# A helical minibinder against an XRE family regulator

Our target is an XRE family transcriptional regulator from Campylobacterales, possibly just one domain of it: MNKVELFDSALKYHKLTKKEFAQKSTISYDTVVGWKRNGSVPNFAFVLLKKIVFSQNPRAHQIQLKIEPIRLTDRLKKEIEVAFWGKNYEVSYIIKEVRRGNQTFIKPFFENIFYGDILKILPIKAIENLLPIIEQLFKEETALFWKNVVKMYREGGLNIA

We start from this 63-residue minibinder: SEDDELLKSVVRRVVRFIASITGRSEEEVEKALKNPEENPDFSFLVSFVLFKYVDLLEARRRR

The site spans the target's opening helix, its helix from N43 to F54, and a loop from A60 to I70. The binder lays helix 3 across this surface, with helices 1 and 2 reaching the target's amino terminus. Every structure here is computed, and every change in binding is a model's judgment of the interface rather than a measurement.

Each step mutates the working design, meaning the best binder so far. Mutations always refer to the binder.

## The middle and end of helix 3

We begin with L50F, and predicted binding is much stronger. The leucine rests against the target's F46 and L49. Phenylalanine keeps those partners and also reaches target A10 and K50, so its broad ring probably fills the space between the two target helices more completely. Elsewhere, the binder's D3 and E37 form salt bridges with target K3 and K12, while helix 2 gives up some hydrogen bonds. L50F enters the working design.

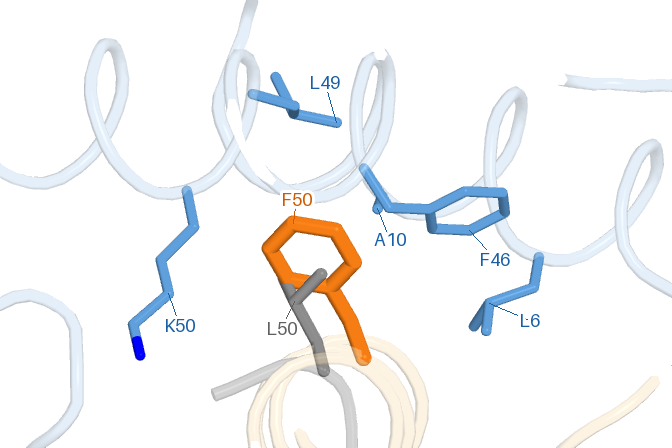
L50F among target L6, A10, F46, L49 and K50, with the old side chain gray, the new one orange and target residues blue. Dashes in these pictures mark polar contacts in a single prediction; some don't hold up in repeat predictions, and the text doesn't count them.

At the same position we try F50I, and computed binding goes down sharply. The model cannot place this binder with confidence, so we have no new contacts to read. Isoleucine is greasy too, but shorter than phenylalanine and branched close to the backbone, which suggests that reach and shape matter here. We keep F50.

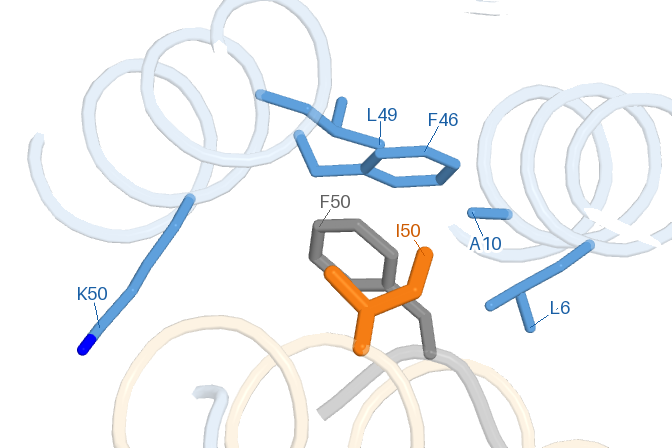
F50I with target L6, A10, F46, L49 and K50.

Next comes F51H/L57Q, and predicted affinity decreases greatly. The binder's F51 nestles among target H14, K50, F54, A60 and H61, whereas the smaller, more polar histidine retains only F54. Binder S47 also loses its hydrogen bond to target H14. Near the helix end, glutamine 57 stays against target N43 and adds a hydrogen bond. The lost packing at 51 looks the likelier cause, but this step cannot separate the mutations. We take neither.

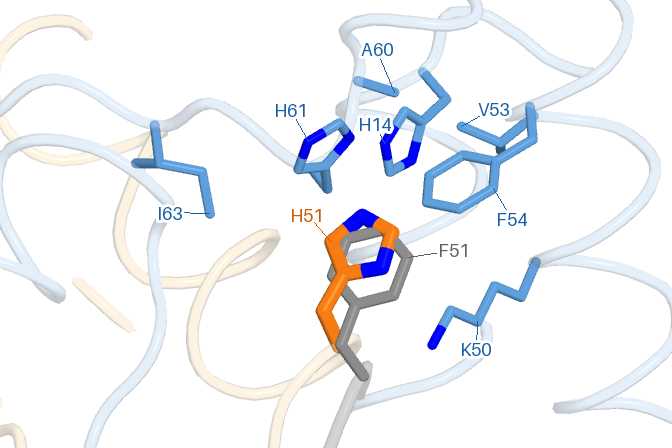
F51H with target H14, K50, V53, F54, A60, H61 and I63.

## Helices 1 and 3 around the target's opening helix

Moving to helix 1, we make L7F, which is expected to hurt badly. Leucine sits against target N2, K3 and L6, and the ring adds M1. However, binder D3 loses its salt bridge to target K3, and binder Y53 leaves target L6 while gaining a hydrogen bond to K3. The extra bulk may disturb its neighbors, so an added contact need not mean a better fit. L7 stays.

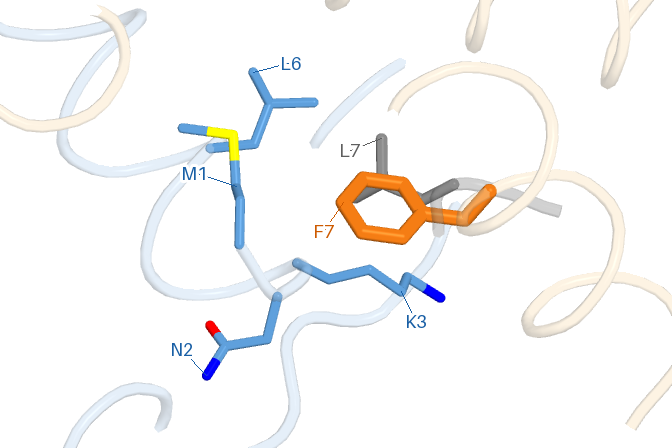
L7F with target M1, N2, K3 and L6, the old binder laid onto the new pose.

With D3E, predicted binding is weaker. The aspartate in helix 1 both pairs with target K3 and hydrogen-bonds to target N43. Glutamate holds on to N43 but loses the salt bridge, and the binder shifts on the target. The charge is the same, so the extra methylene probably puts it in a less useful place. We keep the aspartate.

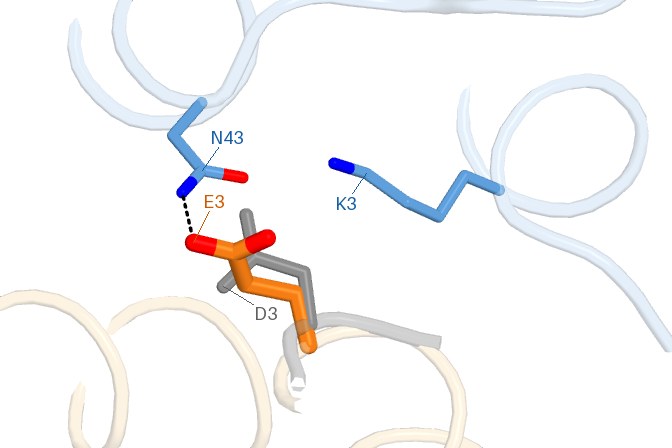
D3E with target K3 and N43, the old binder laid onto the new pose.

Back in helix 3, L45A leaves computed binding about level. Neither leucine nor alanine touches the target consistently here, which may explain why trimming the side chain costs so little. The working design is unchanged.

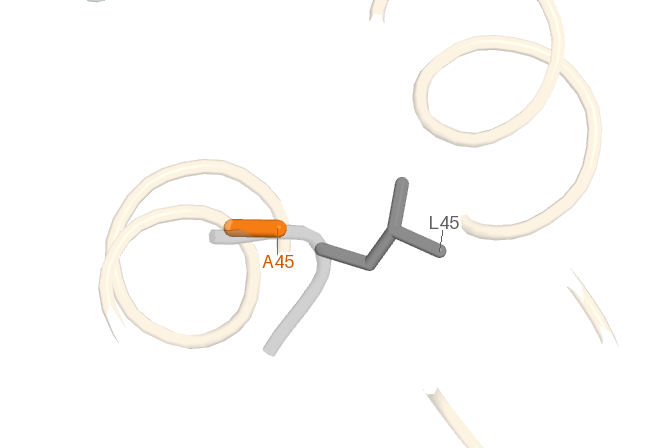
L45A, with no target residue close enough to draw.

Two turns along we try Y53H, and predicted affinity decreases. Both rings lie against target L6 and F46, so the contacts alone do not explain the loss. Perhaps the larger tyrosine covers these hydrophobic side chains better than polar histidine can. Y53 remains.

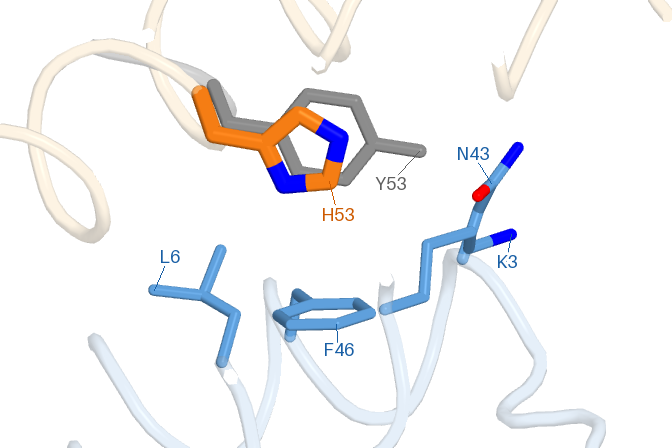
Y53H with target K3, L6, N43 and F46.

## The flanks of the interface

Our next mutation is F17V, and predicted binding hardly moves. This helix 1 phenylalanine touches M152 and L158 near the target's carboxyl terminus. Valine meets both, along with I160, so a ring seems unnecessary here. With no gain, we leave the mutation behind.

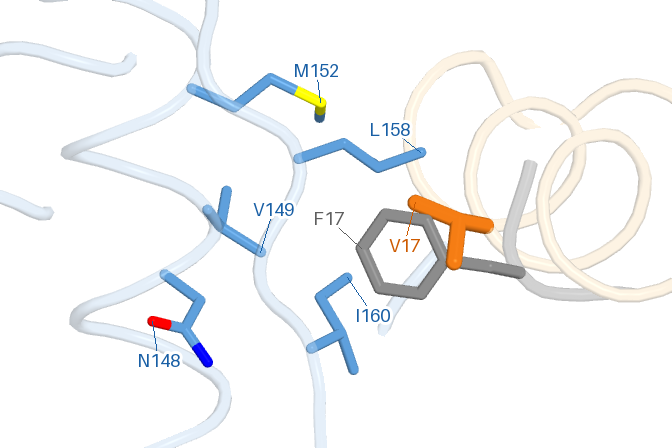
F17V with target N148, V149, M152, L158 and I160.

For V46P, computed binding is again about the same. Valine in helix 3 lies on target S9 and A10, and proline keeps only S9. Proline often disrupts helices, but here the binder's S47 and F50 pick up packing against target H14 and L6, perhaps offsetting any cost. We stay with valine.

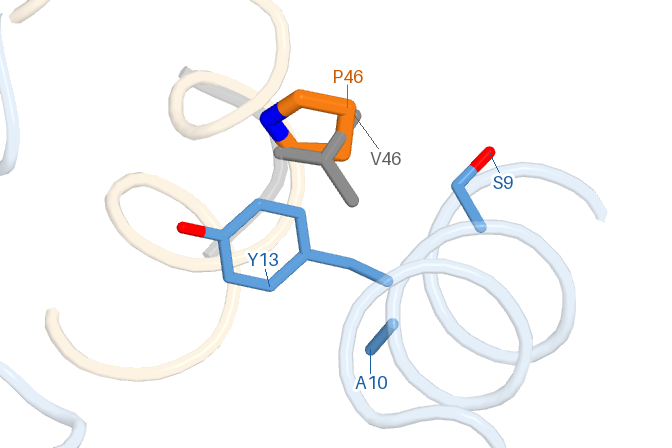
V46P with target S9, A10 and Y13.

In helix 2, L33F makes no real difference to predicted affinity. Either side chain touches just the target's M1, so the ring apparently finds nothing more to cover. We do not adopt it.

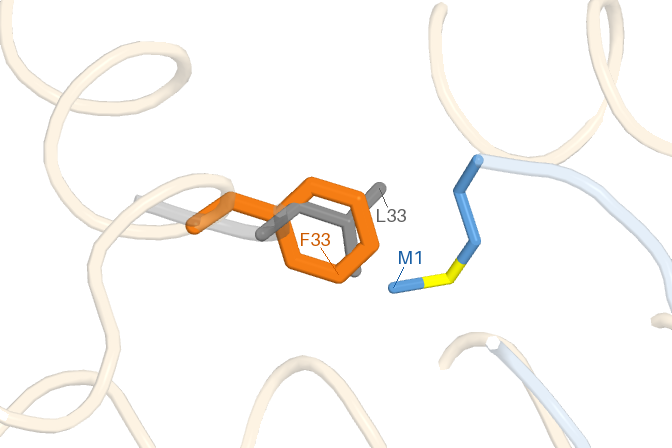
L33F with target M1.

Then we make I18L, and computed binding goes down steeply. This helix 1 isoleucine only grazes target L65, and leucine has no lasting partner on the target. Nearby, binder T22 loses target I67. These small changes hardly account for so large a drop, though the different branching might alter how the binder's own helices fit together. I18 stays.

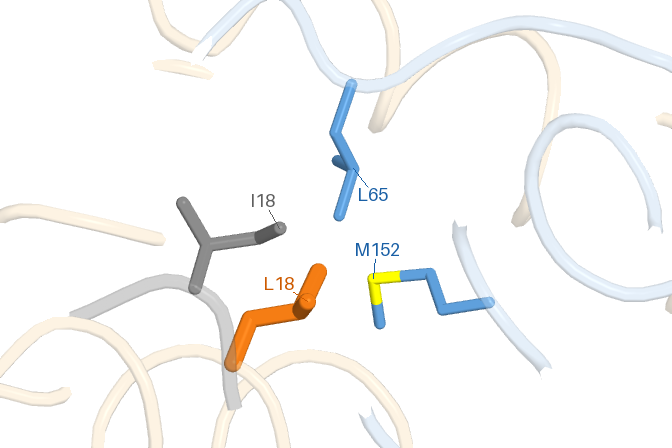
I18L with target L65 and M152.

With L7A/F44A, predicted binding is far weaker. Alanine 7 keeps target K3 but lets go of N2 and L6. In helix 3, F44 lies on target I63 and L65, while its replacement merely brushes that loop and target Y13. The binder's E37 salt bridge disappears too. Stripping hydrophobic surface from two places plausibly loosens the fit, but we cannot apportion the loss. Both mutations are discarded.

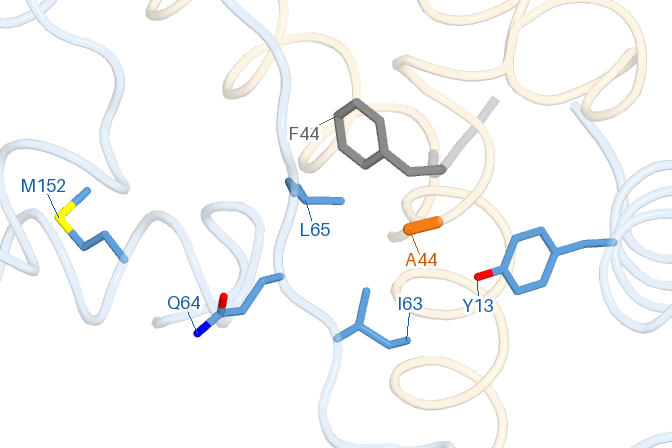
F44A with target Y13, I63, Q64, L65 and M152.

The pair E37K/S43A leaves predicted affinity essentially unchanged. Reversing the charge in the binder's loop removes the salt bridge to target K12, while alanine at 43 sits against target Y13 just as serine does. Unless the effects cancel, neither that bridge nor the serine hydroxyl contributes much. We carry neither mutation forward.

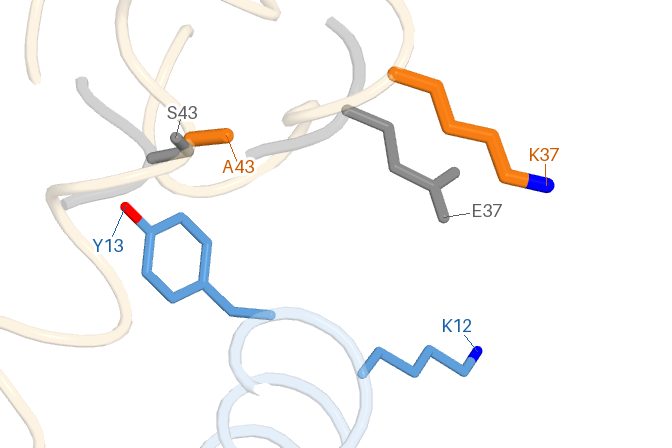
E37K/S43A with target K12 and Y13.

Near the end of helix 3 we try E58W, and it is expected to hurt. Glutamate forms a salt bridge with target K50, whereas tryptophan only skims target V47. We seem to be giving up a useful charge pair for a ring with little to rest on. E58 is retained.

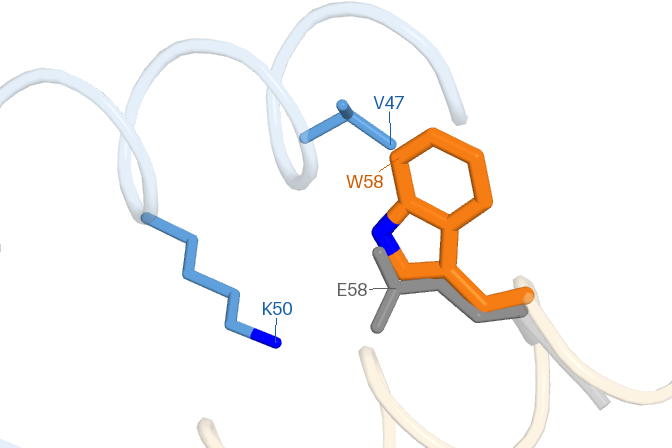
E58W with target V47 and K50, the old binder laid onto the new pose.

## Toward the target's long loop and carboxyl-terminal region

Now we make F17L/F44P, and predicted affinity increases. Position 17 leaves target M152 and L158 and has no regular partner. Position 44 moves from target I63 and L65 to Y13, and the binder's L45 takes over against L65. Proline is easier to accommodate near the start of a helix, and it can stack against an aromatic ring. That may help seat helix 3, although neither mutation is tested alone. Both join the working design.

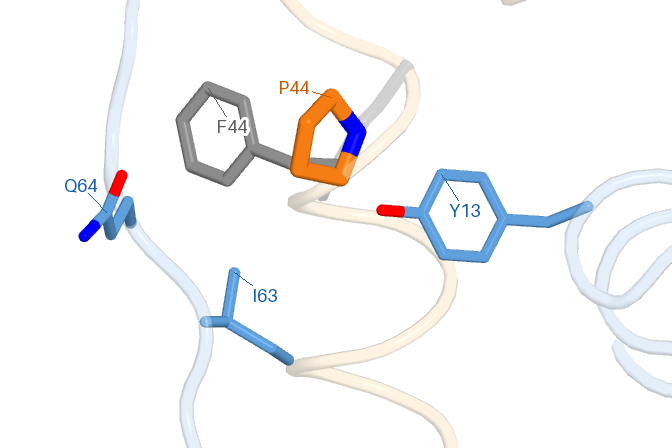
F44P with target Y13, I63 and Q64, the old binder laid onto the new pose.

From there we try L17F/K52T, and computed binding goes down a long way. Neither original side chain has a settled target contact. The binder now shifts, with F17 against target Y115, G116, L119, F145 and V149, and T52 in helix 3 hydrogen-bonded to target N148. Meanwhile binder V11, T22 and R24 lose their holds on target M1, I67 and E68. The new contacts apparently belong to a less favorable placement, and this step alone cannot say which mutation causes it. We keep L17 and K52.

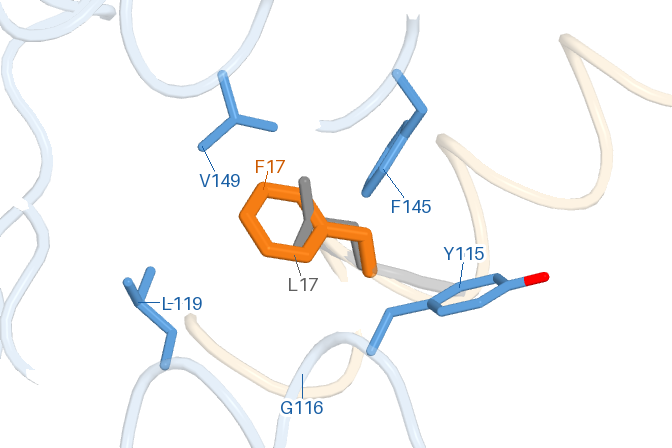
L17F with target Y115, G116, L119, F145 and V149, the old binder laid onto the new pose.

With F48L, predicted binding holds roughly steady. Both side chains reach from helix 3 to target I63, suggesting that a medium-sized hydrophobic group is enough. Binder R24 loses its hydrogen bond to the backbone of target E68 at little apparent cost. The working design keeps F48.

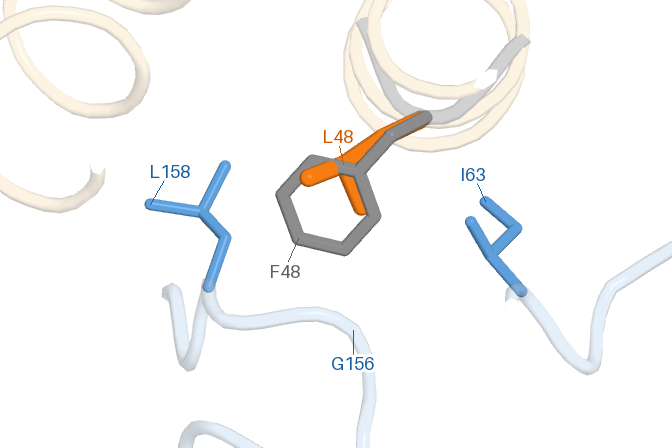
F48L with target I63, G156 and L158, the old binder laid onto the new pose.

We then take K52T by itself, and predicted affinity decreases sharply. Threonine again bonds to target N148, the binder shifts, and its T22 and R24 leave the target's loop. K52T is therefore sufficient for a large loss without L17F. Although lysine has no persistent target contact, it may support the original placement, or the branched threonine may sit poorly in the helix. K52 stays.

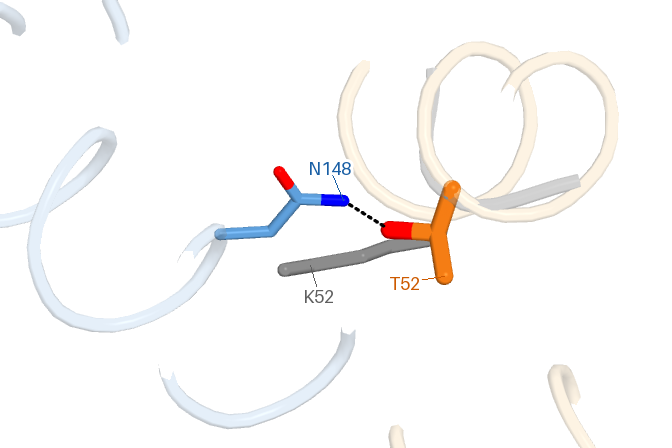
K52T with target N148, the old binder laid onto the new pose.

In helix 1, I21Q brings no clear change in computed binding. Isoleucine has no consistent target partner. Glutamine hydrogen-bonds to the backbone of target L119 and I124 and rests against I124 and I160. Those bonds may only repay the cost of taking its amide out of water. We keep I21.

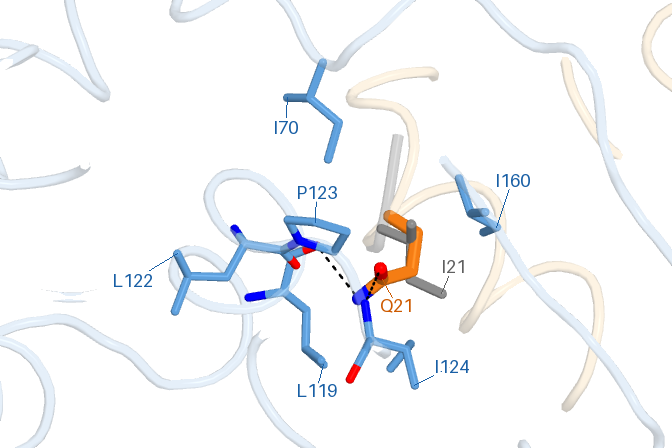
I21Q with target I70, L119, L122, P123, I124 and I160.

## What this target wants

The best design overall carries F17L/F44P/L50F. Its interface is modelled with confidence, and its predicted binding is much stronger than at the start.

Here is its sequence: SEDDELLKSVVRRVVRLIASITGRSEEEVEKALKNPEENPDFSPLVSFVFFKYVDLLEARRRR

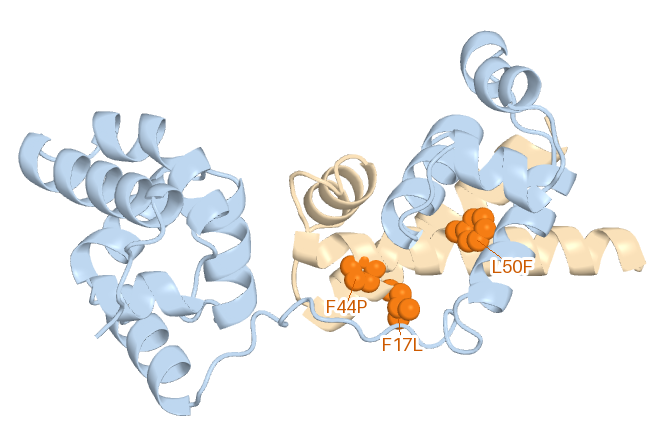
The whole final complex, with the target pale blue, the binder pale orange and side chains that differ from the start as orange spheres.

The predictions favor a binder whose helix 3 lays aromatic rings across the target's two helices. The clearest case is phenylalanine at 50, among target L6, A10, F46, L49 and K50. Tyrosine at 53 is preferred over histidine against target L6 and F46. F51 beside target F54 and H61 also looks worth keeping, though it is changed only in a pair.

Around those rings, the predictions favor leucine at 7 against the target's amino terminus, a short aspartate at 3 between target K3 and N43, and glutamate at 58, which joins binder D55 in pairing with target K50. Proline at 44, against target Y13, is favored in combination with leucine at 17. Binder positions 21, 33, 37, 43, 45, 46 and 48 tolerate the substitutions tried.

The models argue against isoleucine at 50, a ring at 7 or 58, and shrinking 7 and 44 to alanine together. They also favor leaving I18 and K52 in place, although these hardly meet the target. Finally, they give us reason to distrust new contacts with the target's carboxyl-terminal region when those come with a shift of the whole binder.